A nanobody against UPF0235 protein A2Y07_10815

The target was the UPF0235 protein A2Y07_10815 from Planctomycetota, possibly a single domain of it.

Target sequence: MGDAVEQAGSDVIINLKIVPGSSKTAISGLLDGRLKIKIAAPPEKGKANECLIDFLAGRLGVKKNDLSVISGQTSPVKQVRACCVTVEKVRQKLGL

Starting nanobody: QVQLVETGGGLVQAGGSLRLSCAASGNISRFASMGWYRQAPGKQRELVAAISDTGRTGYADSVQGRFTISRDNAKNAVYLQMNSLTPEDTAVYFCNARDPSGRRSPGEGLYWGQGTQVTVSS

The predicted pose of the binder on its target:
């Protein structure tokens, strides 16, 4: 299917599948062309999204404000936009 | 109607410098991100440099340390200073920008210039 990360202009789109409620936040491979991430947060009221953004910011070496959830705010299938990075850098940082 | 217009391309000798400029025409006050792509003959278009509305930059490894991106938010303009040029930098360079209101899909709200040729002779 599609690549889990793709360059869109000056930004990278990260296609994700989220498993909330895990004991530890970690990348857990690919699922259906999406990067699967286990999230150590309950699935309520944006807690998983906050945890996801914190995790990705740390892994990519960018600020939280450089990341936004652009699709799937309340869904385990999400897209995150990372501002002003190359797709090559994102693949490297995410082990892809 | 927003159009991005690149200037500053041309022929330059290896080791030389060139400065590209790109400005938006039309009534738009800001872009969320702006950047420069290039496409060499027979190659895929690649992002070279990008800059956010707060000034944070990102570069392709191939140009890190030689190219500097900057922007003027008041003019919705973006610039690329290219130093220590080599024939490998020969390409058509494209300005791009993202409108912050493009909320529906990853590709929406992207604007592109028509490109400017940069040729670096040995």
């Amino acid at each position: 299917m599609g690549d889990a990360v793709e360059q869109a202009g000056s930004d990278v789109i990260i296609n994700l599948k989220i498993v909330p409620g895990s004991s530890k936040t970690a990348i857990s491979g690919l699922l259906d062309g999406r990067l699967k991430i286990k999230i150590a947060a309950p699935p309520e009221k944006g807690k998983a999204n906050e945890c996801l953004i914190d995790f990705l910011a740390g892994r990519l070496g960018v600020k939280k404000n450089d990341l936004s959830v652009i699709s799937g705010q309340t869904s385990p299938v999400k897209q995150v936009r990372a501002c002003c990075v190359t797709v090559e850098k994102v693949r490297q940082k995410l082990g892809l | 109607q927003v159009q991005l217009v690149e200037t500053g391309g041309g022929l330059v000798q290896a080791g030389g410098s060139l400065r590209l400029s790109c400005a938006a025409s039309g009534n738009i006050s800001r872009f969320a991100s702006m950047g420069w792509y290039r496409q060499a003959p027979g190659k895929q278009r690649e992002l070279v440099a990008a800059i956010s509305d707060t000034g944070r930059t990102g570069y392709a490894d191939s140009v890190q340390g030689r190219f500097t991106i900057s922007r003027d938010n008041a003019k919705n303009a973006v610039y690329l200073q290219m130093n220590s040029l080599t024939p490998e930098d020969t390409a058509v360079y494209f300005c791009n920008a993202r409108d912050p209101s493009g909320r529906r899909s990853p590709g929406e709200g992207l604007y592109w210039g028509q490109g400017t040729q940069v040729t670096v002779s040995s």

The site centred on two target loops, one carrying Gly9 and Ser10 and the other Cys84 to Thr86, with neighbouring strands and helical Asp66. At the start, the nanobody's framework Tyr37 and Leu47 lay against the first loop, CDR2 Arg56 paired with target Asp66, and CDR3 Arg98 with target Asp11. Numbering is sequential along each chain.

All structures and binding effects were computed, not measured. Every mutation was in the nanobody and was made on the template, meaning the best design so far.

1. Ala32→Tyr and Met34→Gln in CDR1, with Ser105→Gln in CDR3, greatly reduced predicted binding. Tyr32 reached further than alanine, packing on target Arg81 and Cys83 and hydrogen-bonding to the Asn65 backbone, while neither glutamine held a contact. Nanobody residues 34, 35 and 50 all lost their hold on target Ser10, although Tyr37 gained a bond there. The new contacts may have come at the cost of a poorer fit around that loop.

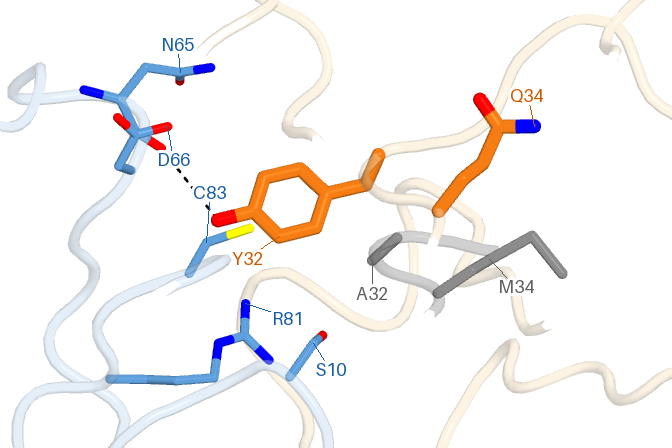
Ala32→Tyr and Met34→Gln near target Ser10, Asn65, Arg81 and Cys83, with old side chains in gray, new ones in orange and target residues in blue. Dashes in these pictures mark polar contacts in a single prediction; the description keeps to bonds found in a majority of the models.

2. Arg56→Lys in CDR2 and Ser101→Asp in CDR3 improved predicted binding, and this mutant became the template. Lys56 still packed on target Asp66 but gave up the salt bridge, and its hydrogen bond moved from the backbone of Cys83 to that of Cys84. Nanobody Asn96 gained a bond to the target Ser10 backbone. Residue 101 had no steady contact before or after, so the source of the gain was unclear.

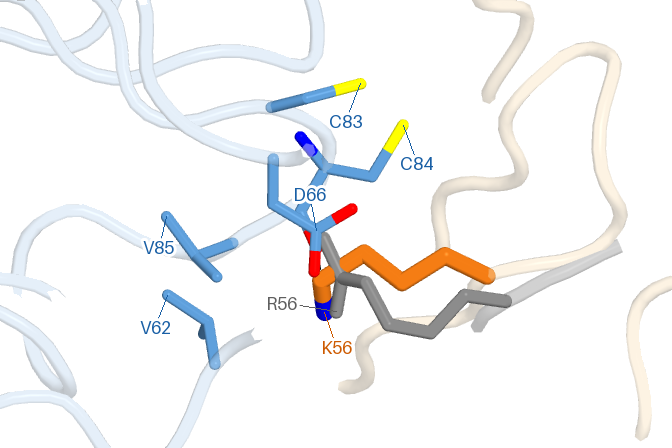
Arg56→Lys beside target Asp66, Cys83 and Cys84.

3. Ser52→Met in CDR2, with Asn96→Asp and Leu110→Asn in CDR3, was predicted to be severely damaging, leaving no reliable model of the complex. Ser52 had grazed target Cys83 and Cys84, Asn96 had bonded to Ser10, and Leu110 had rested on Gly9. Added bulk, a new charge or the loss of a hydrophobic contact could each have been responsible.

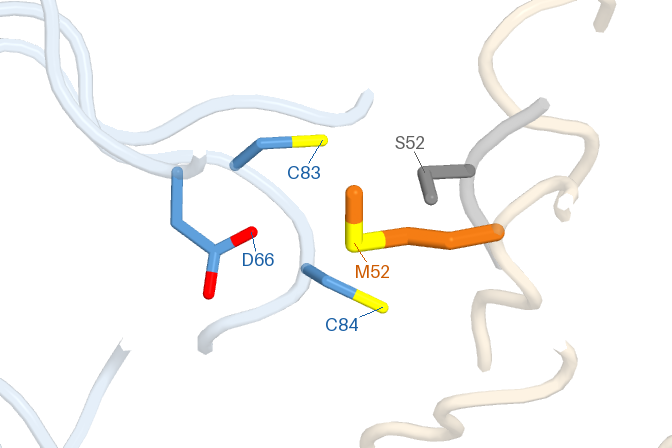
Ser52→Met near target Asp66, Cys83 and Cys84.

4. Ser33→Ala in CDR1, Thr57→Met in CDR2 and Gly107→Thr in CDR3 left predicted binding essentially unchanged, and the template was kept. Like serine, Ala33 lightly touched target Ser10, Asp11, Cys83 and Cys84, suggesting that the hydroxyl was dispensable. Residue 57 remained marginal to Cys84, and Thr107 lost a faint contact with target Ala8.

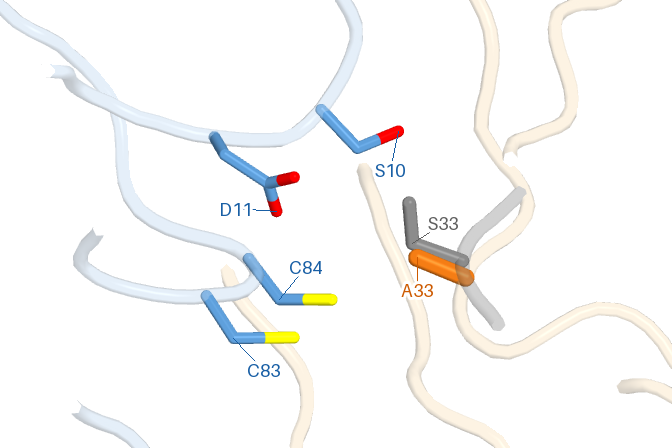
Ser33→Ala among target Ser10, Asp11, Cys83 and Cys84.

5. Ile28→Asn in CDR1, Lys56→Arg and Leu110→Ile were predicted to be tolerated, with no gain. Residue 28 stayed off the target, and Ile110 only brushed Ala8 and Gly9. Arg56 recovered its salt bridge to target Asp66, and Asp101 formed one with target Arg81, while Asn96 lost its Ser10 backbone bond. Either long, basic side chain seemed workable at 56.

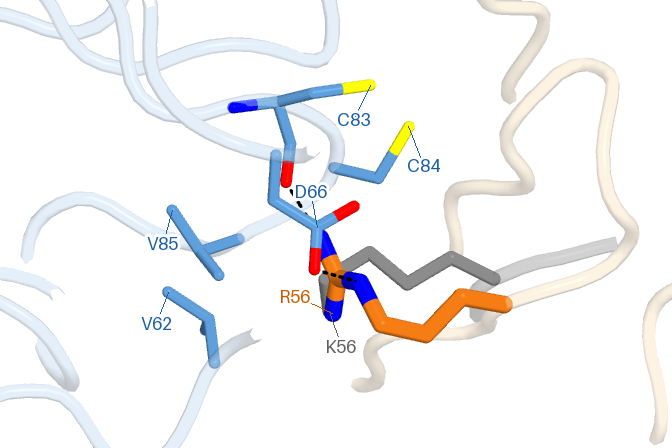
Lys56→Arg beside target Val62, Asp66, Cys83 and Cys84.

6. With Ser33→Trp and the CDR2 mutation Ala50→Ser, the modelled interaction became far weaker, and no convincing pose emerged. Ser33 had sat between the two target loops, where an indole ring probably had no room. Ala50 had packed on target Ser10 and Cys84, so a polar replacement may also have hurt.

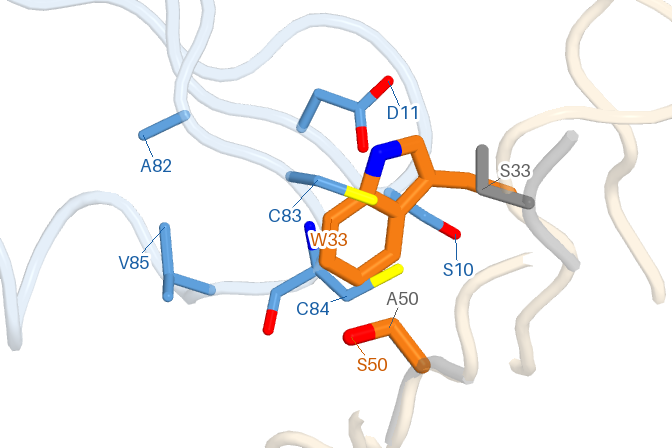
Ser33→Trp and Ala50→Ser, laid onto the template's pose, near target Ser10, Asp11, Cys83 and Cys84.

7. Thr57→Met, Gly107→Thr and Leu110→Ile performed about as well as the template in silico and were not retained. Ile110 packed on target Ala8 as well as Gly9, while residues 57 and 107 stayed peripheral. Lys56 and Asn96 each lost a hydrogen bond to the target backbone, perhaps offsetting the extra packing.

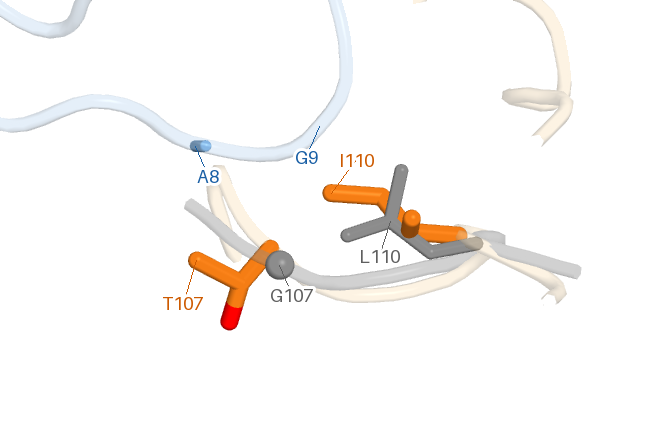
Leu110→Ile and Gly107→Thr near target Ala8 and Gly9.

8. Ser33→Arg, Ile51→Leu in CDR2 and Arg104→Gln in CDR3 sharply reduced predicted binding, and the nanobody could not be placed with confidence. Arginine at 33 might have paired with target Asp11, but was probably too large for the space. Ile51 had only skimmed target Cys84, whereas Arg104 had packed on Ile70, making its replacement another possible cause.

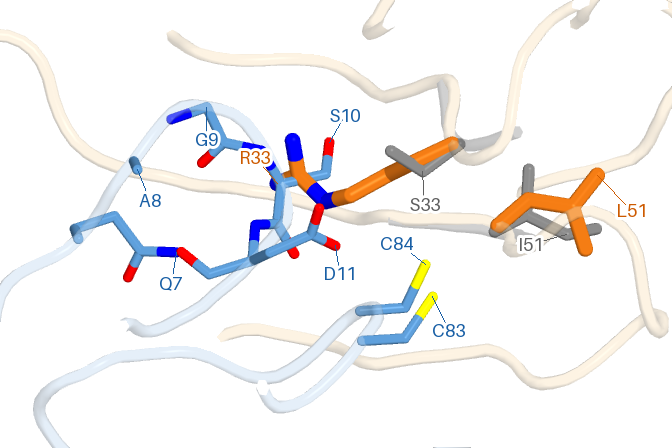
Ser33→Arg and Ile51→Leu, laid onto the template's pose, near target Ser10, Asp11, Cys83 and Cys84.

9. The mutant carrying Ser52→Arg, Arg104→Leu and Leu110→Ile underperformed badly in silico and gave no dependable pose. Ile110 had been tolerated twice, which pointed to the other two mutations. A long side chain at 52 may have crowded target Cys83 and Cys84, as in mutant 3, or leucine may have been a poor substitute for Arg104 against target Ile70.

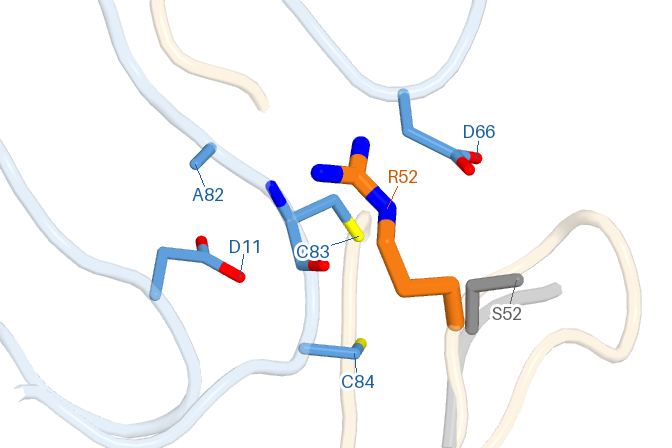
Ser52→Arg, laid onto the template's pose, near target Asp66, Cys83 and Cys84.

10. Ser33→Ala with Thr57→Met had no appreciable effect on predicted binding. Both positions kept their light contacts, and nanobody Pro106 lost its packing on target Ile70 without evident cost. The result echoed mutant 4, and the template stayed.

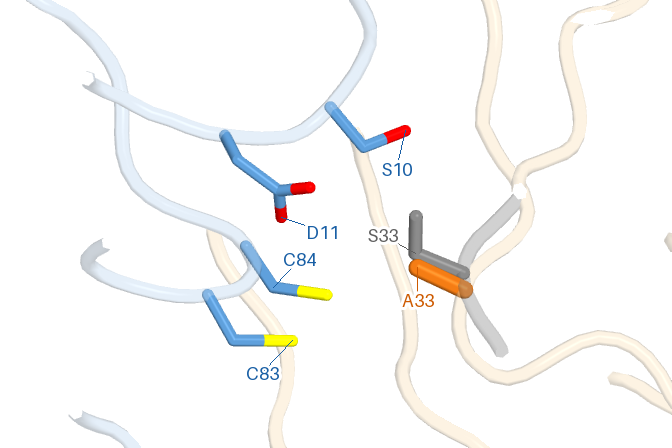
Ser33→Ala beside target Ser10, Asp11, Cys83 and Cys84.

11. Ser33→Ala, with Arg103→Ser and Ser105→Arg in CDR3, weakened the modelled interaction. Ser103 lightly touched target Ile70 and Arg81, Arg105 lost serine's faint contact with Arg81, and Lys56 lost its Cys84 bond. Since Ala33 had been harmless before, the CDR3 mutations were the likelier cause, possibly because they moved a positive charge to a less suitable spot near Arg81.

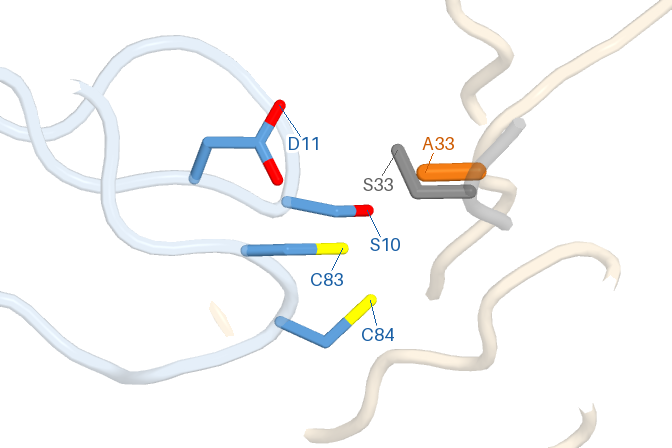
Ser33→Ala with target Ser10, Asp11, Cys83 and Cys84.

12. Ser33→Ala, Gly107→Thr and Leu110→Ile together outperformed the template in silico, and all three were carried forward. Ala33 kept its light contacts, Thr107 made no steady one, and packing at 110 shifted from target Gly9 to Ala8, a small hydrophobic partner suited to isoleucine. Asn96 lost its Ser10 backbone bond. Each mutation had already appeared in neutral mutants, and the contacts did not explain why this combination did better.

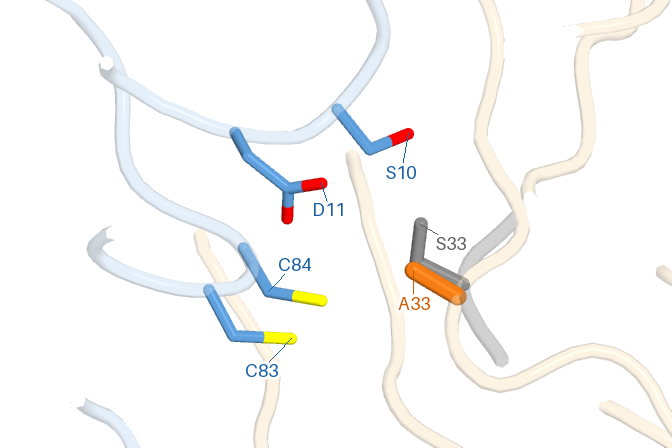
Ser33→Ala and the surrounding target Ser10, Asp11, Cys83 and Cys84.

13. Predicted binding fell steeply with Ala33→Glu and the CDR2 mutation Gly58→Asp, and no trustworthy complex was obtained. Glutamate brought bulk and a negative charge next to target Asp11. Aspartate added a side chain where glycine had just touched target Cys84. Either could have disrupted the fit.

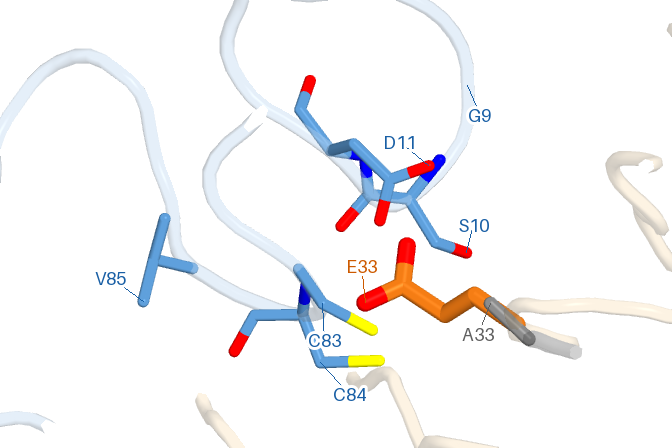
Ala33→Glu, laid onto the template's pose, near target Ser10, Asp11, Cys83 and Cys84.

14. Asn96→Asp with Arg104→Ile was predicted to be highly damaging. Asp96 kept the hydrogen bond to target Ser10 and added one to its backbone, while Ile104 lost a slight contact with target Ile70 and Lys56 traded its Cys84 bond for packing. These small shifts did not account for so large a drop. Burying a carboxylate at 96, or removing the charge at 104, may have mattered more.

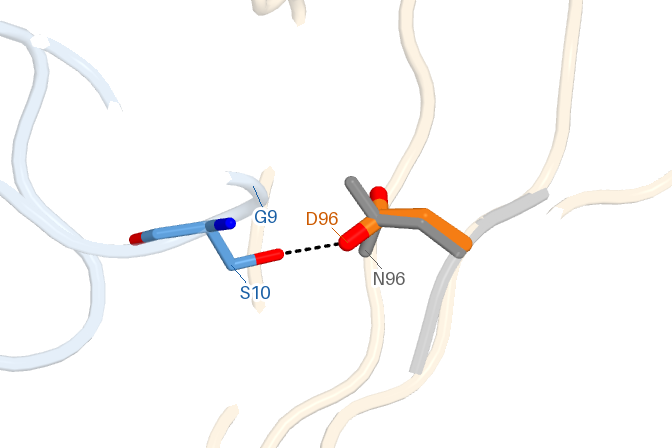
Asn96→Asp beside target Gly9 and Ser10.

15. Lys56→Arg, Asp101→Ser and Ile110→Leu, all returns to starting residues, underperformed in silico. Arg56 regained the salt bridge to target Asp66, and Leu110 moved from Ala8 back to Gly9. In this template Asp101 had hydrogen-bonded to target Ser68 and paired with Arg81, and serine did neither. That loss was a plausible cause, though it was not isolated.

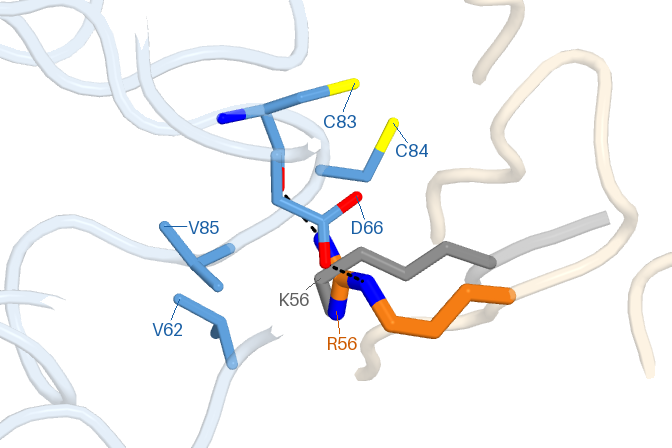
Lys56→Arg near target Val62, Asp66, Cys83 and Cys84.

16. Ala32→Val, Ala33→Phe and the CDR3 mutation Pro106→Leu made the modelled interaction much weaker, with no credible pose. Ala32 had grazed target Cys83, and Pro106 had packed on Ile13. Phenylalanine probably overfilled the space at 33, like the other large residues tried there, although losing proline could also have loosened CDR3.

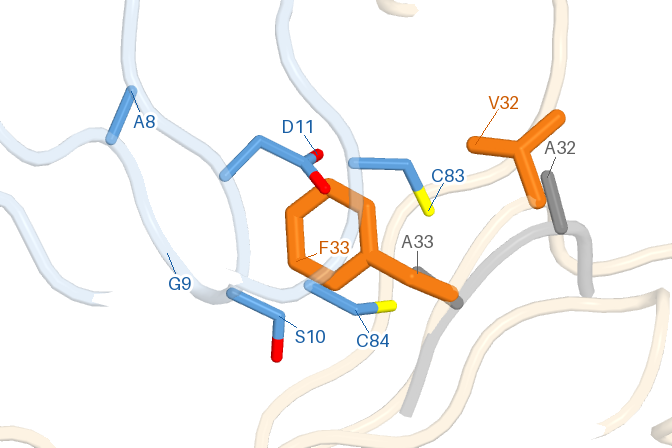
Ala33→Phe and Ala32→Val, laid onto the template's pose, near target Ser10, Asp11, Cys83 and Cys84.

The best design was mutant 12, carrying Ser33→Ala, Arg56→Lys, Ser101→Asp, Gly107→Thr and Leu110→Ile. It far outperformed the starting nanobody in silico, with a confidently modelled interface.

Final nanobody: QVQLVETGGGLVQAGGSLRLSCAASGNISRFAAMGWYRQAPGKQRELVAAISDTGKTGYADSVQGRFTISRDNAKNAVYLQMNSLTPEDTAVYFCNARDPDGRRSPTEGIYWGQGTQVTVSS

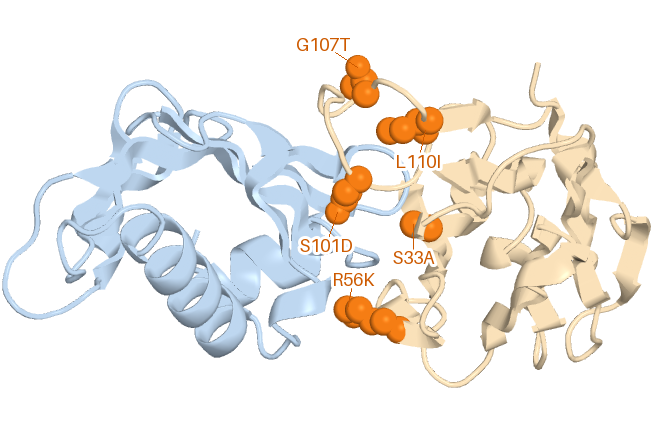
The final complex, with the target in pale blue, the nanobody in pale orange and side chains that differ from the start as orange spheres.

The predictions favored a close fit around target residues 7 to 10, provided by nanobody Tyr37, Leu47, Ala50 and an aliphatic residue at 110, with neutral Asn96 bonding to Ser10 and Pro106 packing on Ile13. Around this core they favored complementary charges: nanobody Arg98 with target Asp11, Asp101 with Arg81, framework Asp61 with Lys89, and lysine or arginine at 56 beside Asp66.

They also favored small residues facing target Cys83 and Cys84, namely alanine or serine at 33 and serine at 52. The changes to avoid were bulk at either position, aspartate at 96 and replacement of Arg104. Every mutant with one of these fared far worse in silico, although none was tested alone.